How does a binder grip a surface where greasy side chains lie among charges of both signs? That is the problem posed by this site on the 4Fe-4S ferredoxin iron-sulfur binding domain protein of Geoglobus acetivorans. Covering nonpolar surface is generally favorable, but any polar group that loses its water in the process needs a new partner.

The binder is a nanobody (VHH) of 121 residues. Every structure and outcome here reflects a prediction model's view of the interface, not a laboratory measurement.

Target sequence: MTSERYLMVFPELCTGCRECEIACSLKHDGVVGYQKSRIRIIRDVFEGMEIPVVCMQCIDAPCMNSCRVEAIYVDERGAKIIDYERCIGCRRCIVVCPLGANFLNPETGKPIKCDLCGGDPVCAEFCSTGAIRYLSPEEINSEELRLASRNYIKALIEREM

Starting nanobody: QVQLVESGGGLVQAGGSLRLSCAASGYTDGITIVGWFRQAPGKEREGVAAMSVPKGPTLYADSVKGRFTISRDKGKNTVYLQMDSLKPEDTATYYCAAKDPDLLLEELLQWGQGTQVTVSS

Numbering runs sequentially along each chain and follows no antibody scheme. Each variant is built on, and compared with, the best design so far, called the reference.

## Positions 52, 54 and 105

Does S52->N/P54->K/L105->R weaken the interaction between the binder and the target? No, the predicted interaction tightens.

In CDR3, L105 only grazes target R18. Arginine there forms a salt bridge with target E50, hydrogen-bonds to the backbone of target I41, and uses its own backbone to bond to R18, despite their like charges. In CDR2, N52 trades serine's hydrogen bond to target E19 for bonds to target S128 and the F126 backbone, while K54 finds no lasting partner. R105 is a plausible source of the gain, though it is not tested alone. All three replacements enter the reference.

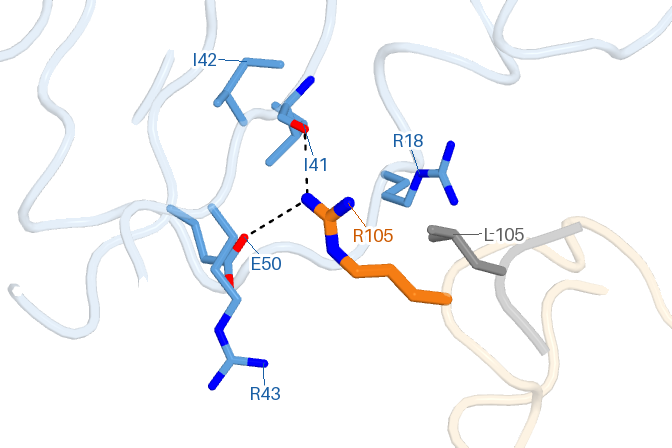
L105->R beside target R18, I41, R43 and E50, with the old side chain gray, the new one orange and target residues blue. The close-ups each come from a single predicted structure, whose polar contacts are dashed; some don't hold up in repeat predictions, and the text doesn't count them.

## Positions 57, 59 and 99

With P57->L/L59->W/K99->V, does the binder become less sticky toward the target? Yes, it is predicted to be far less sticky.

In the reference, P57 rests on target E125 and F126, L59 on target A23, L26 and F126, and K99 on target I22. The variant cannot be placed reliably, so its contacts are unknown. Larger side chains may crowd the area around F126, but no single replacement can be blamed. None is kept.

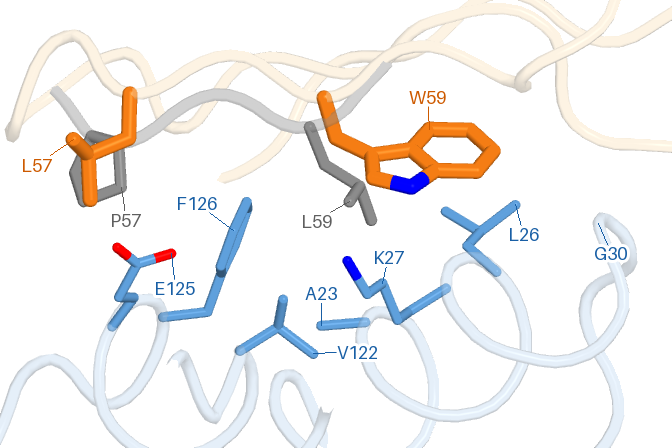
P57->L/L59->W near target A23, L26, K27, E125 and F126.

## Asparagine at 59

What is L59->N likely to do to binding? It is predicted to diminish it greatly.

Asparagine still touches target F126 but loses leucine's contacts with target A23 and L26. The two side chains are similar in size, which suggests that the cost comes from putting a polar amide against a nonpolar helical surface. L59 stays.

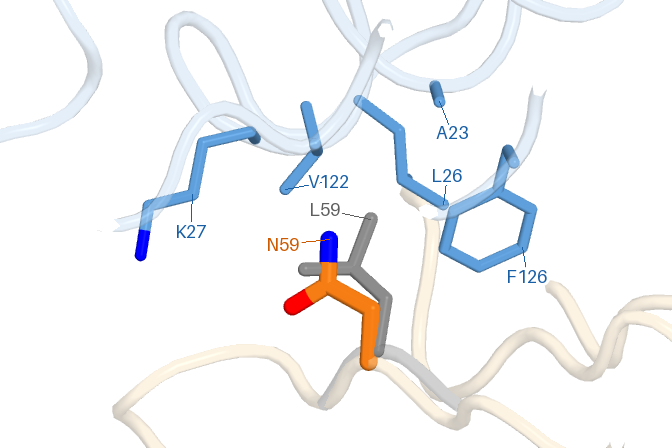
L59->N among target A23, L26, K27, V122 and F126.

## Serine at 52

In terms of binding, is N52->S an improvement or a regression over the reference? Neither; it is predicted to perform on par.

Serine keeps the packing against target F126 but gives up the hydrogen bonds to that residue's backbone and to target S128. Elsewhere, binder P101 comes into contact with target C17. Asparagine's bonds seem to add little, perhaps because they only replace bonds to water, and the first variant's gain probably lies with its other replacements. The reference retains N52.

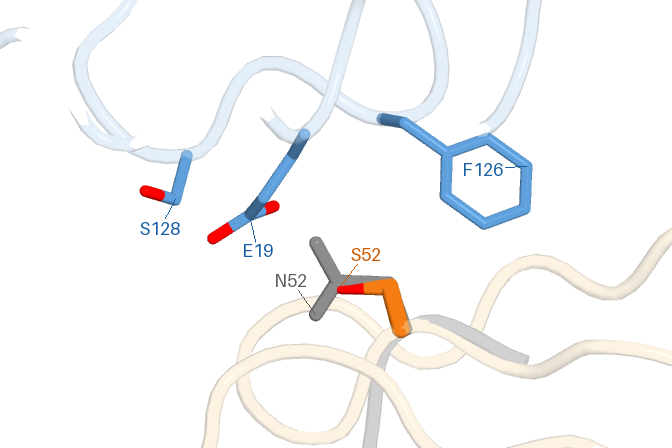
N52->S beside target E19, F126 and S128.

## Tyrosine at 32

Would T32->Y be considered an affinity-maturing change? No, predicted affinity stays about flat.

This CDR1 threonine hydrogen-bonds to target E19. Tyrosine instead lies against target E19 and S128, while the backbone of binder I33 picks up a bond to E19. It looks like an even exchange, and T32 remains.

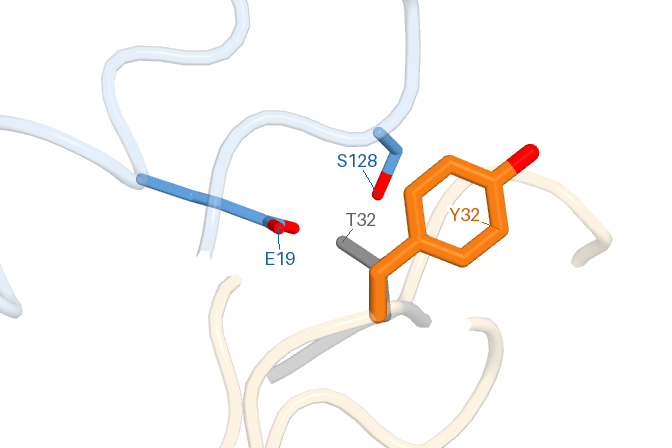
T32->Y with target E19 and S128.

## Another set at 57, 59 and 99

What is the expected binding outcome of P57->R/L59->I/K99->M? Probably much diminished binding.

No dependable bound arrangement emerges to compare with the reference, where P57 and L59 share target F126 and K99 meets target I22. Isoleucine is as greasy as leucine but branches closer to the backbone, and arginine is far longer than proline. Either might spoil the fit, as might the methionine. The reference stands.

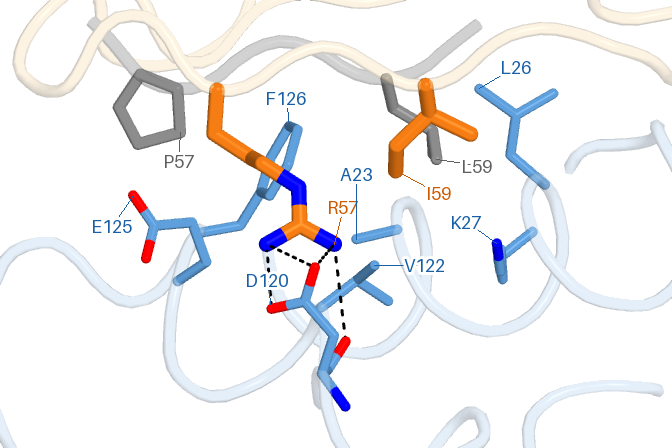
P57->R/L59->I near target L26, D120, V122, E125 and F126.

## Positions 32, 106 and 109

Does T32->A/E106->Y/L109->W weaken the interaction? Yes, the modelled interaction weakens sharply.

Alanine cannot supply T32's hydrogen bond to target E19. In CDR3, large rings replace E106, which only brushes target R18, and L109, which sits against target V32. Crowding is a possible cause, but the variant's placement is too uncertain to show it or to separate the replacements. All are dropped.

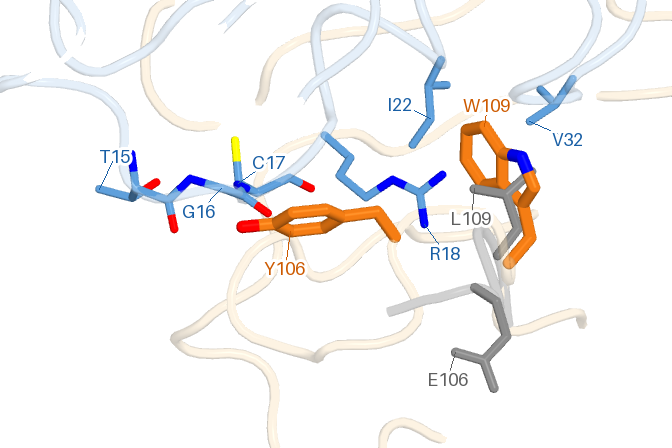
E106->Y/L109->W laid onto the reference pose, near target C17, R18, I22 and V32.

## Alanine at 59

With L59->A, does the binder become less sticky toward the target? Yes, far less sticky in the prediction.

A methyl group is unlikely to span target A23, L26 and F126 as leucine does, and the binder no longer settles into a trustworthy position. Together with the asparagine result, this suggests that position 59 needs reach as well as nonpolar character. Leucine is retained.

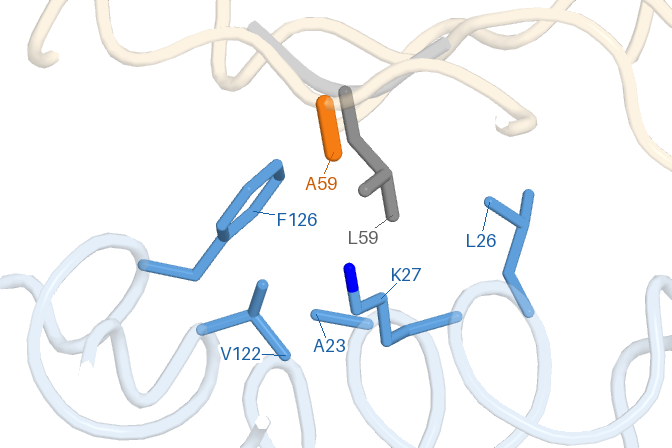
L59->A among target A23, L26, K27, V122 and F126.

## Positions 32, 50 and 105

What is T32->K/A50->G/R105->D likely to do to binding? It is expected to diminish it severely.

In the reference, T32 bonds to target E19, binder A50 skims target L26 and F126, and R105 pairs with target E50. The variant yields no reliable complex. Aspartate would turn attraction to E50 into repulsion, a reasonable explanation, although the lysine or a more flexible CDR2 could contribute. The reference is unchanged.

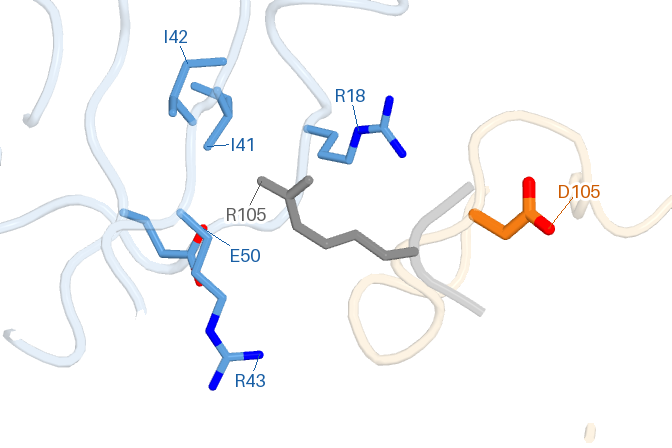
R105->D laid onto the reference pose, beside target R18, I41, R43 and E50.

## Positions 33, 51 and 57

Is I33->K/M51->I/P57->D an improvement or a regression in binding? It is a large predicted regression.

I33 nestles against target E19, I22 and F126, M51 hardly reaches F126, and P57 lies on target E125 and F126. The new contacts cannot be read with confidence. Lysine would bring charge onto a mostly greasy patch, and aspartate would face the like charge of E125, so either could be costly. Nothing carries forward.

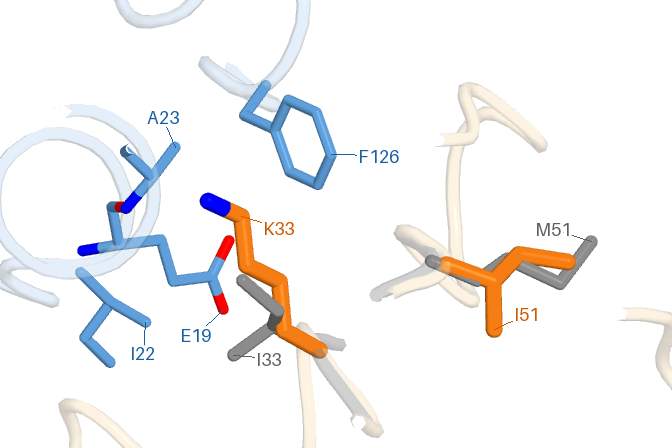
I33->K/M51->I laid onto the reference pose, near target E19, I22, A23 and F126.

## Tyrosine at 33

Would I33->Y count as an affinity-maturing change? No, it erodes predicted affinity.

Tyrosine touches target E19, I22 and F126 just as isoleucine does, and binder A50 gains contact with F126. The losses lie in CDR3: K99 leaves target I22, and L108 and L109 leave target V32. The larger ring may prop that loop away from the surface, a reminder to look beyond the replaced residue. I33 stays.

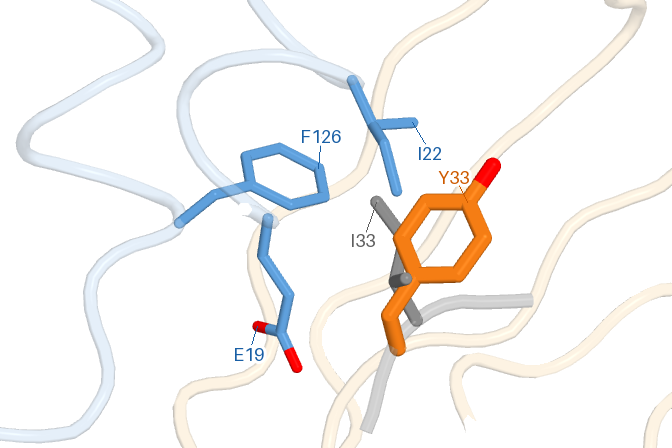
I33->Y against target E19, I22 and F126.

## Alanine at 57

What is the expected binding outcome of P57->A? Probably improved binding.

Alanine preserves proline's packing on target E125 and F126, and binder A50 now rests on F126 too. A smaller residue with a freer backbone may let CDR2 settle closer to that ring. Because the replacement comes alone, it earns the credit, and A57 joins the reference.

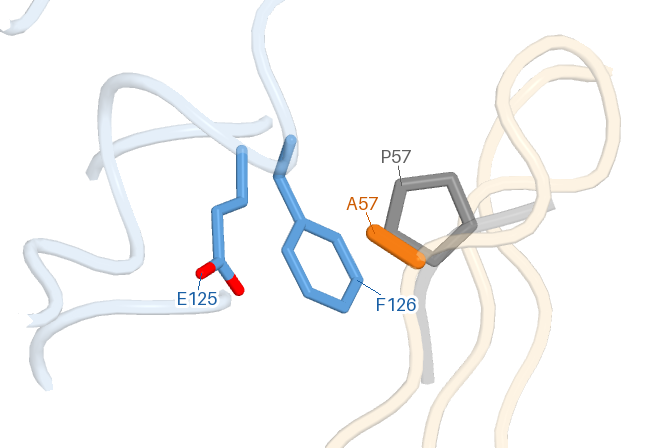
P57->A against target E125 and F126.

## Positions 32, 33 and 108

Does T32->H/I33->L/L108->I weaken the interaction? No, the computed interaction tightens.

H32 exchanges threonine's bond to target E19 for packing and a hydrogen bond at target S128. L33 keeps isoleucine's partners, while I108 holds target I22 and V32 and swaps target R18 for Y34. The backbone of binder E107 also bonds to Y34, though binder K55 loses its bond to the target E125 backbone. A better CDR3 fit may explain the gain, but the contributions cannot be separated. This variant becomes the reference.

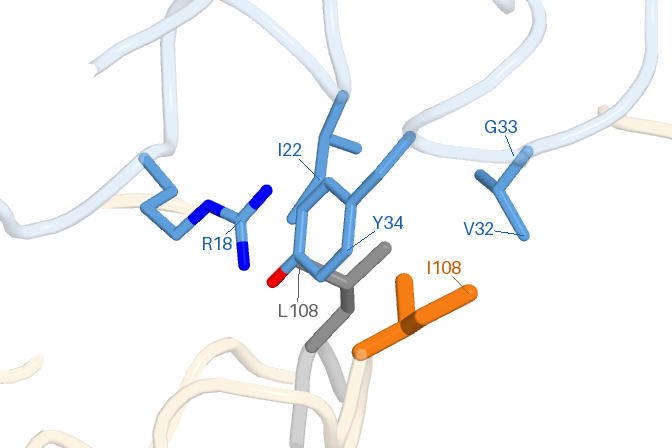
L108->I among target R18, I22, V32 and Y34.

## Positions 33, 55 and 105

With L33->Y/K55->R/R105->K, does the binder become less sticky? Yes, it is predicted to be less sticky.

K105 keeps the positive charge but none of arginine's steady contacts with target R18, I41, R43 and E50, suggesting that the reach and shape of the guanidinium group matter. R55 retains the bond to the target C127 backbone, loses that to target A124 and touches target S128. Y33 adds contact with target L26, and binder N52 bonds to target E19. Since tyrosine at 33 is also unfavorable alone, lysine cannot take all the blame. The reference holds.

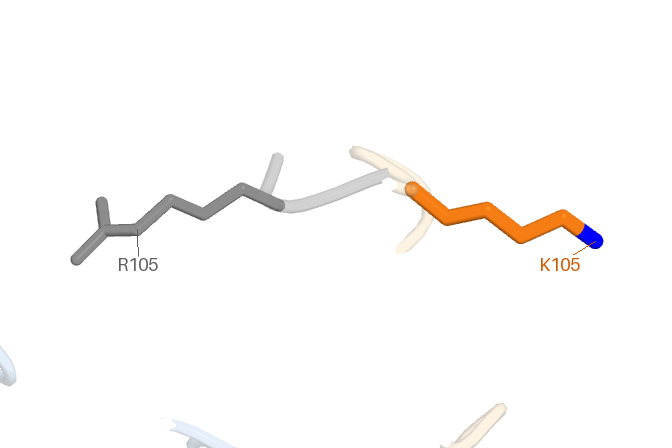
R105->K with the old binder laid onto the new pose and no target residue near enough to draw.

## Positions 57, 58 and 59

What is A57->V/T58->V/L59->V likely to do to binding? It is predicted to diminish it greatly.

The local contacts do not explain this. V57 still meets target E125 and F126, V58 remains marginal, and V59 keeps target L26, K27, V122 and F126. Elsewhere, binder H32 leaves target S128 and framework F37 leaves target L26, while N52 and K55 gain bonds to target E19 and the E125 backbone, respectively. A run of valines may shift how the binder sits. They are not kept.

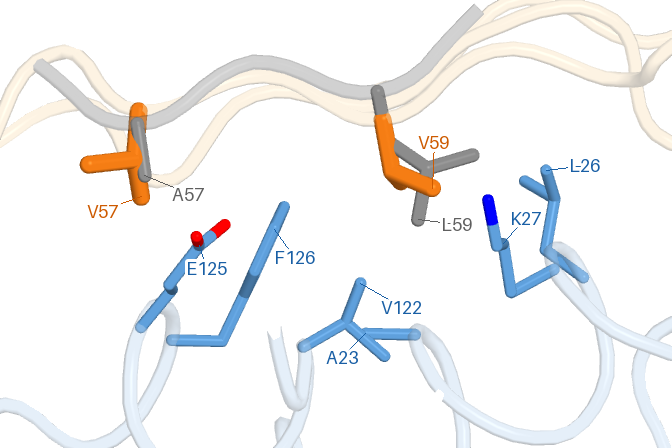
A57->V/L59->V near target L26, K27, V122, E125 and F126.

## What this target wants

The best design carries T32->H/I33->L/S52->N/P54->K/P57->A/L105->R/L108->I. Its interface is modelled with confidence, and its predicted binding is far better than that of the starting nanobody.

Final nanobody: QVQLVESGGGLVQAGGSLRLSCAASGYTDGIHLVGWFRQAPGKEREGVAAMNVKKGATLYADSVKGRFTISRDKGKNTVYLQMDSLKPEDTATYYCAAKDPDLLREEILQWGQGTQVTVSS

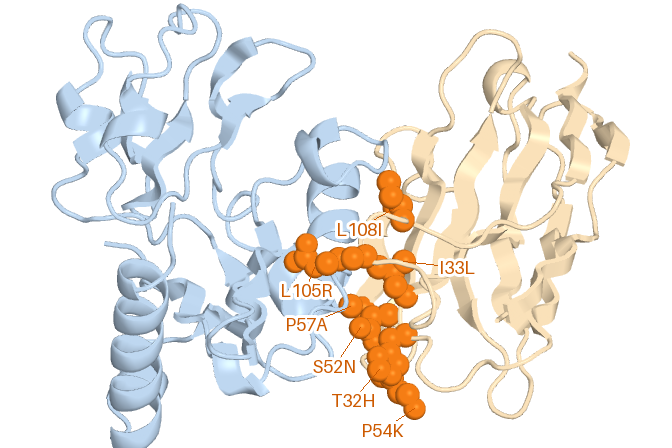
The final complex, with the target pale blue, the binder pale orange and side chains that differ from the start as orange spheres.

The predictions favor a close nonpolar fit around target F126, I22 and L26: leucine at binder position 59, leucine or isoleucine at 33, and a small alanine at 57. Binder I108 and L109 extend the packing to target V32, supported by framework F37. At the polar edge, they favor arginine at 105, reaching target E50 and the I41 backbone, although that replacement is never isolated. Binder positions 32 and 52 are more forgiving.

The clearest things to avoid in the binder are a short or polar residue at 59 and tyrosine at 33. Combined replacements also argue, less firmly, against other shapes at 59, charge at 33, bulk or charge at 57, large rings at 106 and 109, and giving up arginine at 105, even for lysine.